The target is IscA, an iron-binding protein from Gammaproteobacteria.

Target sequence: MAITLTDTAAQRIRDFLDKRGKGIGLRLGVKPSGCSGMAYVMEFADELQDEDQVFEDKGVKLIIDPKSLLYLDGTELDYAKEGLNEGFKFNNPNEKDRCGCGESFTV

The binder is a nanobody, starting as: QLQLVESGGGLVQAGGSMRLSCAASGFEFIELDGWHRQAPGKQRELVAKIFLDTTDYDDSVKGRFTISRDNTKNTVYLQMNSLKVEDTAVYYCAALSLDNPLAPDYWGQGTQVTVSS

Here is the predicted structure of the unmutated complex.
């Protein structure tokens, strides 16, 4: 009933935060999308909002609003690399279908 | 406002060398992180990446191209040696957002590199 990080994702997030020079953690969410209904949102957060839920894994704070958590609960966030192509991947058990771009899904 | 400016392109003979530069201005939390190229009739391809002094290269340029960064100047370089006709392309520098890791890369307008035989 939480979101988890792989070791590679956690390290990449720490690297981004270190290079950025500020931030309390990583905000994760979903928003409506025309591709397949929902899209993932990711941003580094400087502050908490009133209803934010905070999880911590591998030394990284994950900040999620309650509505997004309905879609994200149980997700493992990975950072994958194939050749020069690399990026964050959402391994989300709640997905029904995923758009070909990999950043959108249905439930 | 964000500006990415590539420079250093031009005409060079096969086997020659050339150094590209890319400078960024106008935004905080932007990190120059790589070079792409687009040859005529082809899709843009990633050529070299740099992040926290870790570098990586497309197989077609390994051993010939070197990416580097000067953080004091917010500038990234691409040293290109042993150039081949196949390296002819428009070269674009790329930057990523340190605020939004899913944001698309930012691009410059590109600099033409032409390698003649």
């Amino acid at each position: 009933m939480a979101i988890t990080l792989t070791d590679t994702a956690a390290q990449r997030i720490r690297d981004f935060l270190d290079k950025r020079g500020k931030g309390i953690g990583l905000r994760l969410g979903v928003k409506p999308s025309g591709c397949s209904g929902m899209a993932y949102v990711m941003e580094f957060a400087d502050e908490l909002q009133d209803e934010d839920q905070v999880f911590e894994d591998k030394g990284v704070k994950l900040i999620i609003d309650p509505k997004s958590l309905l879609y994200l609960d149980g997700t493992e966030l990975d950072y994958a690399k194939e050749g020069l192509n690399e990026g964050f991947k959402f391994n989300n058990p709640n997905e029904k279908d995923r758009c070909g771009c990999g950043e959108s899904f249905t439930v | 406002q964000l500006q990415l400016v590539e420079s250093g392109g031009g005409l060079v003979q096969a086997g020659g060398s050339m150094r590209l530069s890319c400078a960024a201005s106008g935004f905080e939390f932007i990190e120059l992180d790589g070079w792409h190229r687009q040859a005529p009739g082809k899709q843009r391809e990633l050529v070299a990446k740099i992040f926290l002094d870790t570098t990586d290269y497309d197989d077609s340029v390994k051993g010939r191209f070197t990416i580097s960064r000067d953080n004091t100047k917010n500038t990234v370089y691409l040293q290109m040696n042993s150039l081949k006709v196949e390296d002819t392309a428009v070269y674009y520098c790329a930057a990523l957002s340190l605020d939004n890791p899913l944001a698309p890369d930012y691009w410059g307008q590109g600099t033409q590199v032409t390698v003649s035989s």

The site on IscA combines a helical stretch, where F16 lies among the charged R12, D15, D18, K19 and R20, with strands bearing the largely hydrophobic Y40, M42, F44, F88 and F90. It also takes in the target's loop residue L84, flanked by K81 and E86. Numbering runs sequentially along each chain, with no antibody scheme applied.

All structures and outcomes here are computed predictions, plausible but never measured. Each mutant makes several swaps in the binder and is compared with the parent, the best design so far.

Problem: Should I prioritize L96->I with N100->Y when choosing which binders to make?

Solution: Yes, predicted binding rises, and this mutant becomes the parent. In CDR3, I96 rests against target F16 as leucine does. N100 only grazes target M42 and E43, whereas the broader Y100 lies against E43. That added surface may explain the gain, although binder K49 loses its hydrogen bond to the target's L84 backbone and binder P101 leaves target F16.

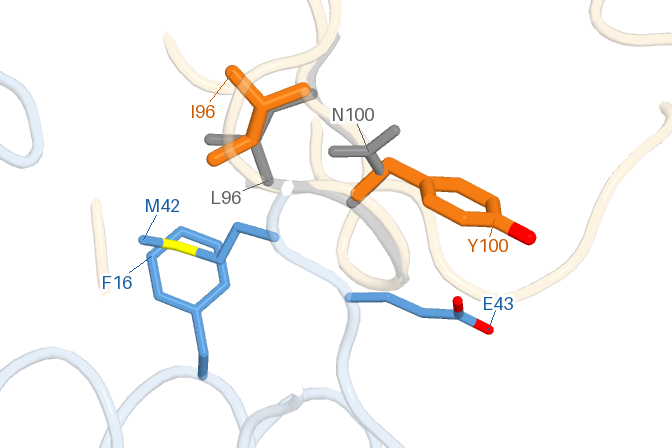
L96->I and N100->Y near target F16, M42 and E43, with old side chains gray, new ones orange and target residues blue. Here and below, any dashes link polar atoms that lie close in one sampled model; the text counts only contacts that most of the models share.

Problem: Do E28->T, E31->D and L52->H leave binding unchanged?

Solution: Yes, modelled binding is about the same, so the parent stays. In CDR1, position 28 has no lasting contact either way, and D31 preserves the salt bridge to target K19. In CDR2, H52 keeps leucine's contacts with target D15 and K19 and adds a hydrogen bond to D18. Further hydrogen bonds appear elsewhere, without any clear net benefit.

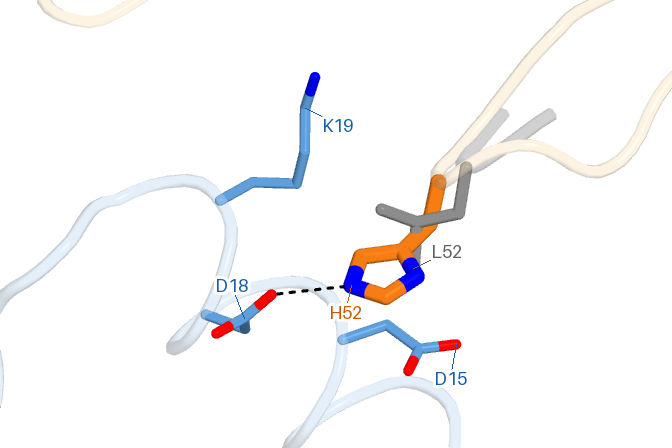
L52->H beside target D15, D18 and K19.

Problem: Do L52->H, A103->R and D105->P reduce the binder's affinity for the target?

Solution: No, they raise predicted affinity, and all three carry forward. H52 again hydrogen-bonds to target D18 and now packs against it too, while binder K49 and P101 regain their lost contacts. CDR3 positions 103 and 105 have no stable contact before or after, so any contribution is probably indirect, perhaps through loop shape.

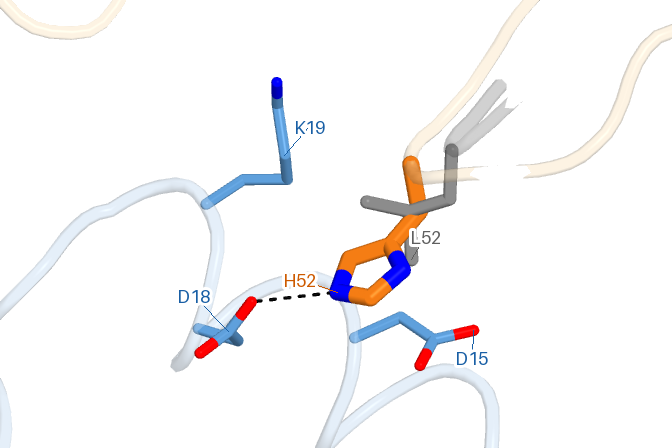
L52->H among target D15, D18 and K19.

Problem: Should I prioritize F29->Y, L98->F and L102->E together?

Solution: No, expected binding falls sharply, and the mutant cannot be placed reliably. In the parent, F29 touches target R20 and K22, L98 lies against target F16, K19 and R20, and L102 covers target Y40, V41, M42 and F90. A charge on that last, hydrophobic patch is a plausible cause, though the larger side chains may also interfere.

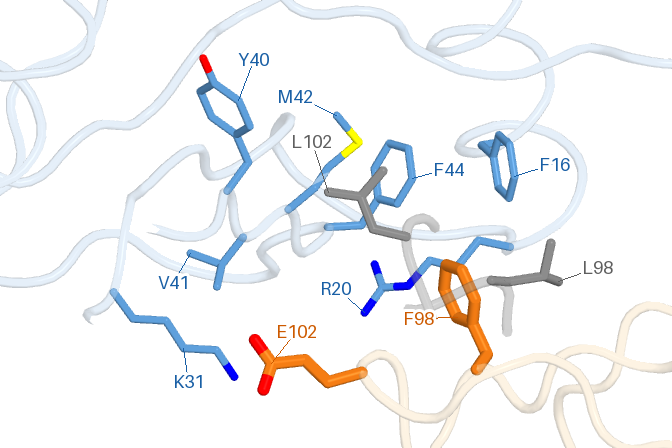
L102->E and L98->F overlaid on the parent's pose, near target F16, R20, Y40 and M42.

Problem: Do F51->L and P101->D leave binding unchanged?

Solution: No, predicted binding goes far down, with no dependable pose. The parent's F51 spans target R12, D15, F16 and K19, and its P101 nestles against target F16, M42, F44 and F88. Leucine offers less surface than a ring, and aspartate is costly to bury among hydrophobic groups, so either could be responsible.

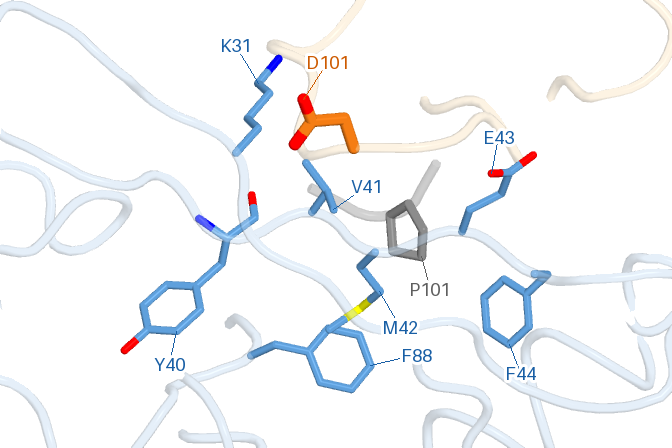
P101->D overlaid on the parent's pose, near target M42, F44 and F88.

Problem: Do F51->Y and S97->T reduce affinity?

Solution: Yes, computed affinity drops greatly, and the binding position becomes uncertain. Tyrosine adds a hydroxyl where F51 meets the target helix, and threonine adds a methyl where S97 just brushes target F16. There may be little room for even these modest additions.

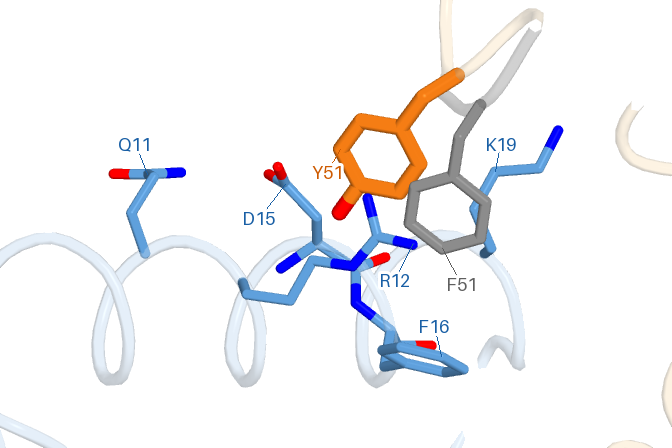
F51->Y overlaid on the parent's pose, near target R12, D15, F16 and K19.

Problem: Does H52->R with I96->Y deserve priority?

Solution: No, predicted binding falls steeply. R52 forms salt bridges with target D15 and D18 but gives up histidine's packing. Y96 still touches target F16, while binder F51 loses target K19 and binder P101 loses target F88. The bulkier residues seem to disturb the surrounding fit more than charge pairing can repay.

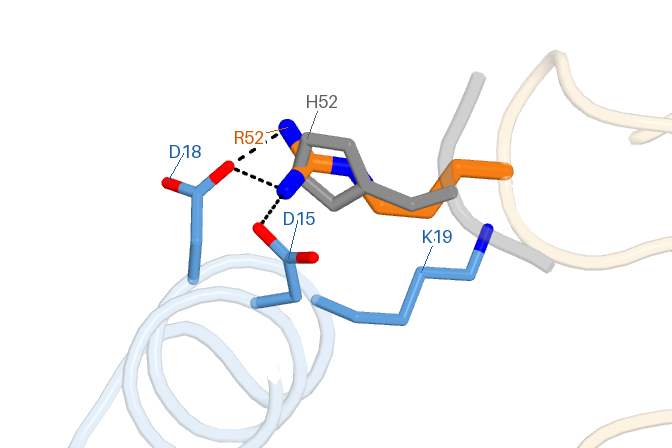
H52->R beside target D15, D18 and K19.

Problem: Is binding the same after E31->S and D56->Y?

Solution: No, modelled binding is much weaker. S31 still touches target K19 but cannot form glutamate's salt bridge. D56 pairs with target K81 and rests on L84, whereas Y56 merely skims both. Binder K49 also loses target L84, and binder F29 loses target R20. The missing charge pairs likely matter, despite a new hydrogen bond from binder N71 to target K19.

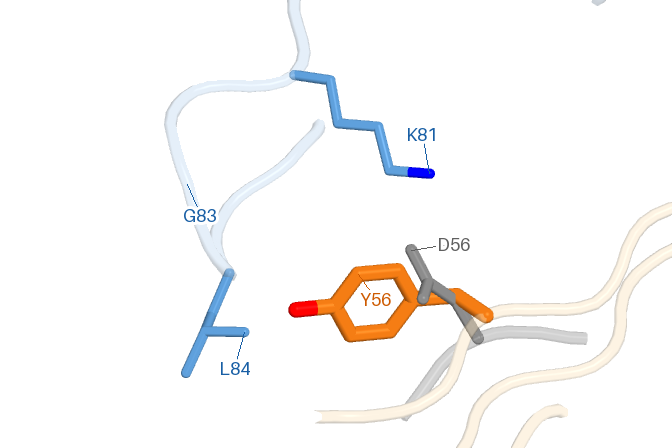
D56->Y beside target K81, G83 and L84.

Problem: Do D58->F and L98->D lower affinity?

Solution: Yes, expected affinity is far lower, and no convincing complex emerges. D58 in CDR2 hardly reaches target L84, while L98 sits against target F16, K19 and R20. Aspartate might seem suited to those positive neighbours, but leucine probably uses their hydrocarbon stems and the aromatic ring. The swap at 58 could contribute too.

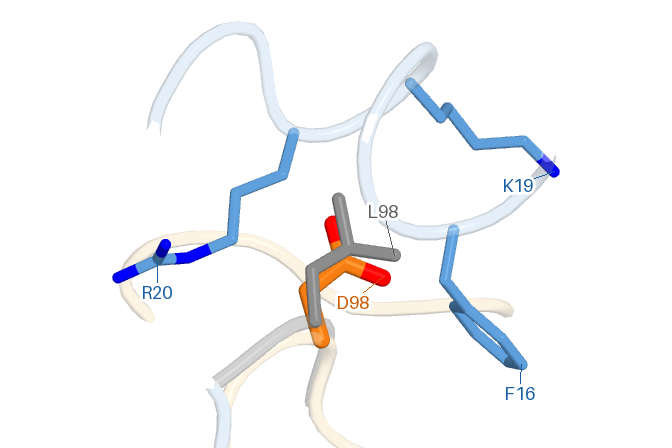
L98->D beside target F16, K19 and R20.

Problem: Should I prioritize a mutant with I96->F, D99->N and L102->K?

Solution: No, predicted binding falls heavily, leaving no trustworthy pose. The parent's D99 forms a salt bridge with target R20 and a backbone hydrogen bond with target F44. Asparagine could keep only the latter. Meanwhile, F96 may crowd target F16, and K102 brings charge to leucine's hydrophobic patch.

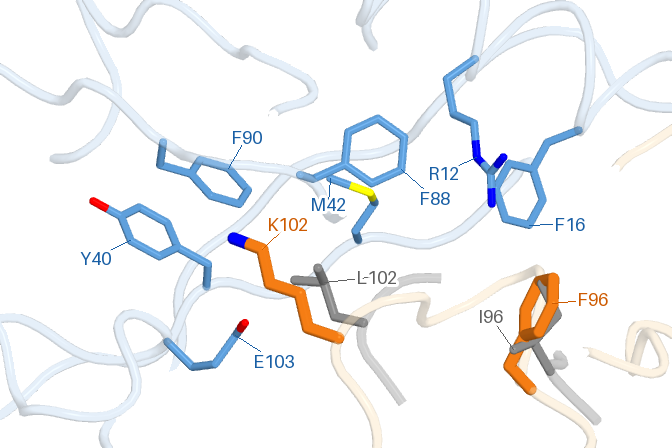
L102->K and I96->F overlaid on the parent's pose, near target F16, Y40, M42 and F90.

Problem: Do K49->M and S97->I leave binding as it is?

Solution: No, computed binding weakens greatly, and the placement is unreliable. K49 in CDR2 lies against target L84 and E86, hydrogen-bonding to the former's backbone and pairing with the latter's charge. Methionine can supply neither polar interaction. Isoleucine may also be too large where S97 grazes target F16.

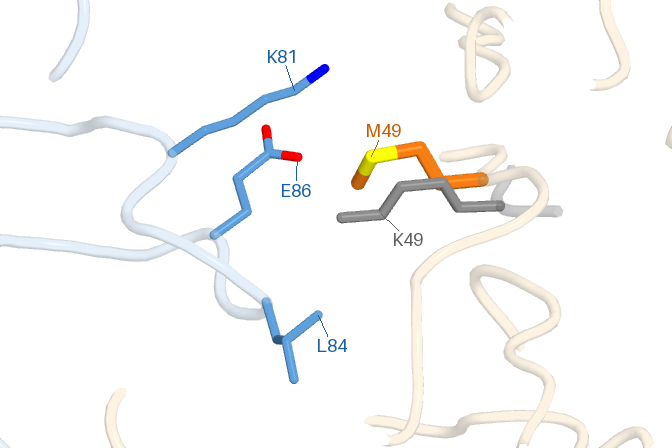
K49->M beside target K81, L84 and E86.

Problem: Do H52->I and I96->P reduce affinity?

Solution: Yes, predicted affinity falls a long way, with no settled pose. I52 cannot reproduce histidine's hydrogen bond to target D18. Proline restricts the backbone and may distort CDR3 where I96 meets target F16. Their effects cannot be separated here.

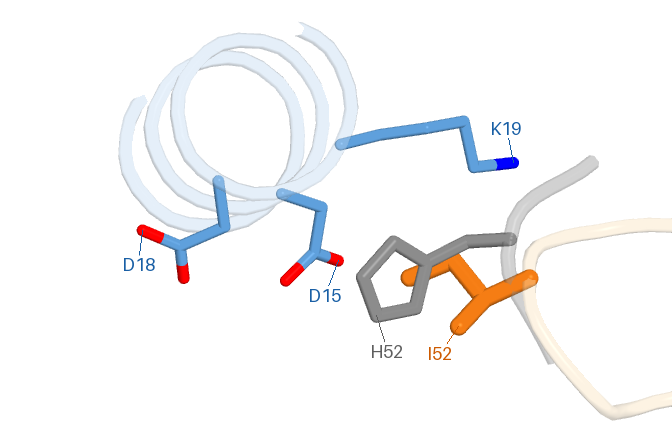
H52->I beside target D15, D18 and K19.

Problem: Should P101->R with L102->A be high on my list to make?

Solution: No, expected binding is far poorer, and the model finds no clear arrangement. P101 and L102 together cover the target's hydrophobic strand surface, including M42, F44, F88 and F90. Arginine introduces bulk and charge while alanine removes most of leucine's side chain, probably spoiling that fit.

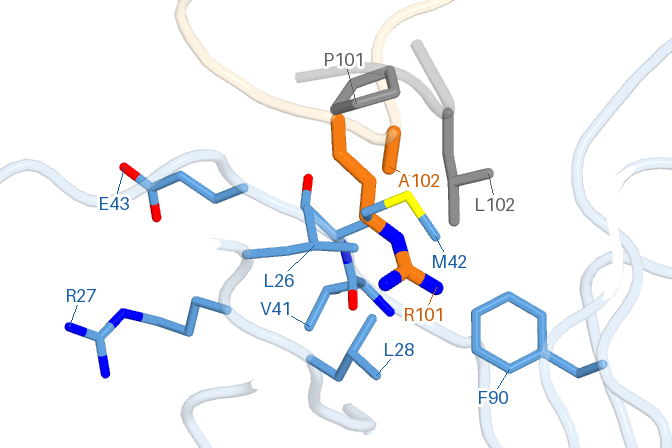
P101->R and L102->A overlaid on the parent's pose, near target V41, M42, E43 and F90.

Problem: Do H52->L, I96->L and Y100->R leave binding unchanged?

Solution: No, modelled binding drops sharply, without a reliable pose. L52 cannot hydrogen-bond to target D18, but both leucines make contacts in the starting design, so suspicion leans toward R100. The parent's Y100 both packs against and hydrogen-bonds to target E43, and an opposite charge may be no substitute.

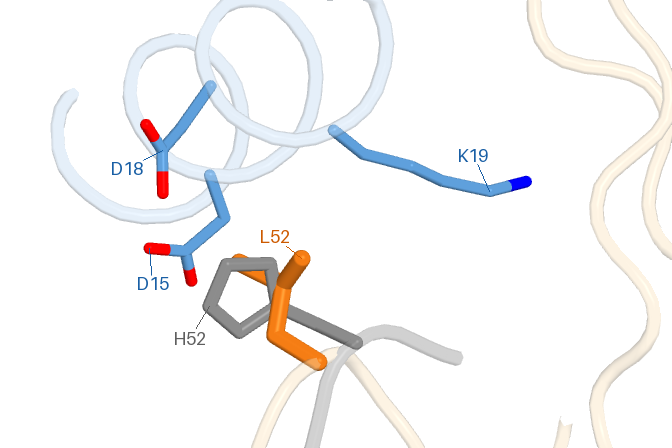
H52->L beside target D15, D18 and K19.

Problem: Do L98->Y and D99->G cost the binder affinity?

Solution: Yes, the predicted loss is large, and the complex is poorly defined. Tyrosine may not fit leucine's place against target F16, K19 and R20. Glycine removes the charge that pairs with target R20 and could loosen the backbone that bonds to target F44.

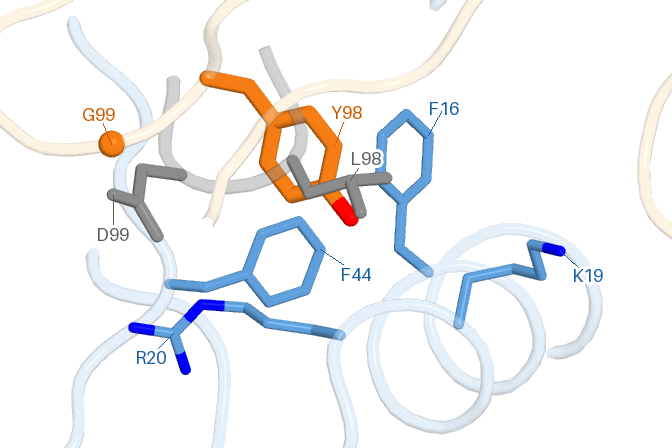
L98->Y and D99->G overlaid on the parent's pose, near target F16, K19, R20 and F44.

Problem: Should I prioritize E31->D with I96->V?

Solution: No, computed binding falls. D31 keeps glutamate's packing and salt bridge with target K19, but the shorter V96 no longer holds isoleucine's contact with target F16. That missing hydrophobic contact is the likelier explanation.

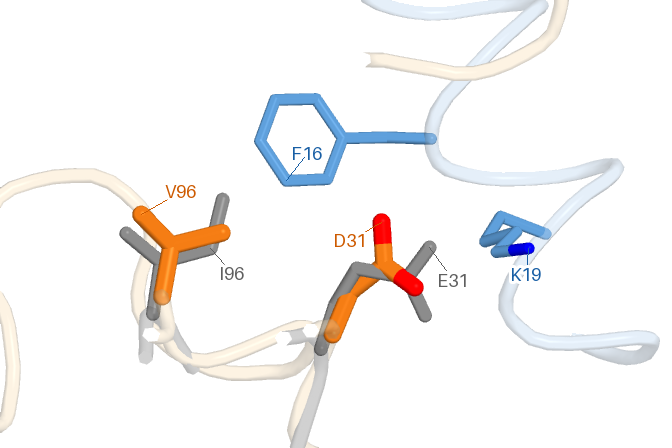
E31->D and I96->V beside target K19 and F16.

Problem: Do E31->D and L32->P leave binding unchanged?

Solution: No, predicted binding goes up, and this mutant becomes the parent. D31 retains the salt bridge to target K19 but loses the packing, and position 32 has no steady contact before or after. The contacts do not explain the gain, though proline may stiffen CDR1 in a useful shape.

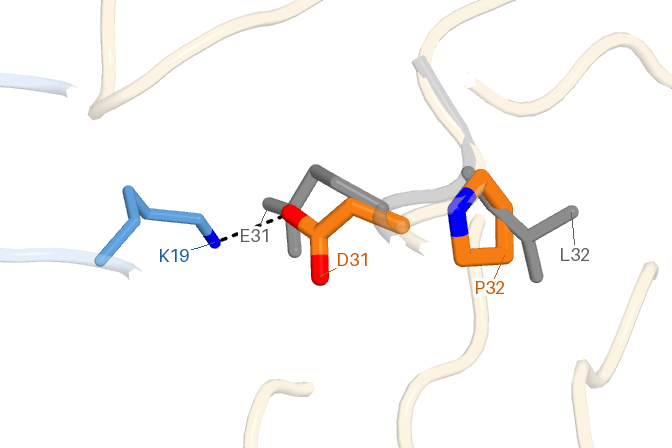
E31->D and L32->P with target K19.

Problem: Do K49->M, L98->W and Y100->S reduce affinity?

Solution: Yes, expected affinity drops greatly, and no pose is dependable. M49 lacks lysine's charge for target E86, W98 puts a much larger group against the target helix, and S100 lacks tyrosine's reach toward target E43. Any of these could contribute.

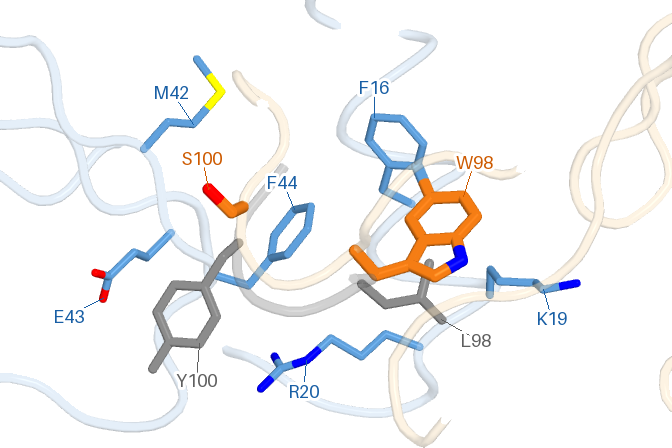
L98->W and Y100->S near target F16, K19, R20 and E43.

Problem: Should I prioritize L98->W, Y100->H and L102->V together?

Solution: No, predicted binding falls far below the parent's, and the placement is uncertain. Tryptophan may again crowd leucine's spot beside target F16. The smaller H100 and V102 may also reach less well toward target E43 and the Y40, M42 and F90 patch, respectively.

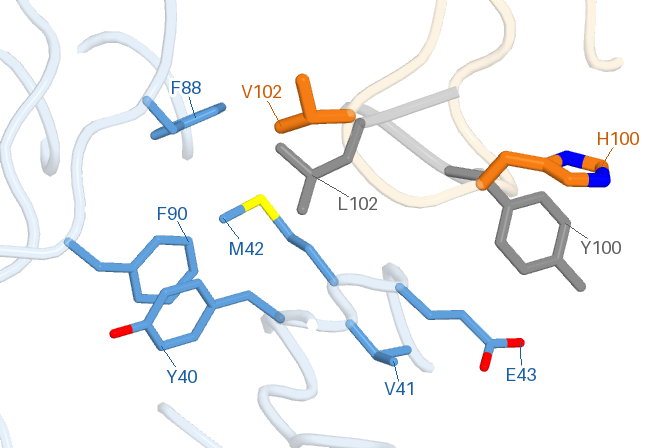
L102->V and Y100->H overlaid on the parent's pose, near target Y40, M42, E43 and F90.

The best design carries E31->D, L32->P, L52->H, L96->I, N100->Y, A103->R and D105->P. It is predicted to bind far better than the starting design, with a confidently modelled interface.

Final sequence: QLQLVESGGGLVQAGGSMRLSCAASGFEFIDPDGWHRQAPGKQRELVAKIFHDTTDYDDSVKGRFTISRDNTKNTVYLQMNSLKVEDTAVYYCAAISLDYPLRPPYWGQGTQVTVSS

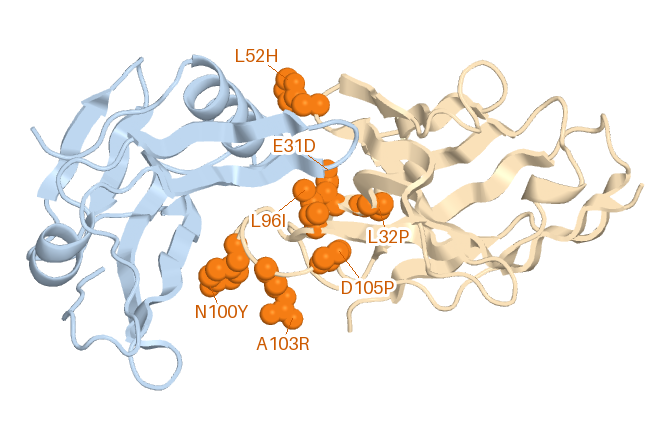
The whole final complex, with the target pale blue, the binder pale orange and side chains that differ from the start as orange spheres.

The predictions favor a binder whose CDR3 fits compact hydrophobic side chains against IscA: I96 and L98 at target F16, P101 among target F16, M42, F44 and F88, and L102 over target Y40, M42 and F90. Binder F51 adds an aromatic face against the helix.

Around that core, they favor matched polar partners: an acid at binder position 31 for target K19, K49 for target E86 and the L84 backbone, H52 for target D18, D56 for target K81, D99 for target R20, and Y100 for target E43. Prolines at binder positions 32 and 105 accompany predicted gains without steady target contact, possibly by shaping the loops.

They disfavor charging the hydrophobic core, placing aromatic rings at binder positions 96 or 98, trimming the core side chains, and removing established salt bridges. Because every mutant combines swaps, these preferences for individual positions remain inferences.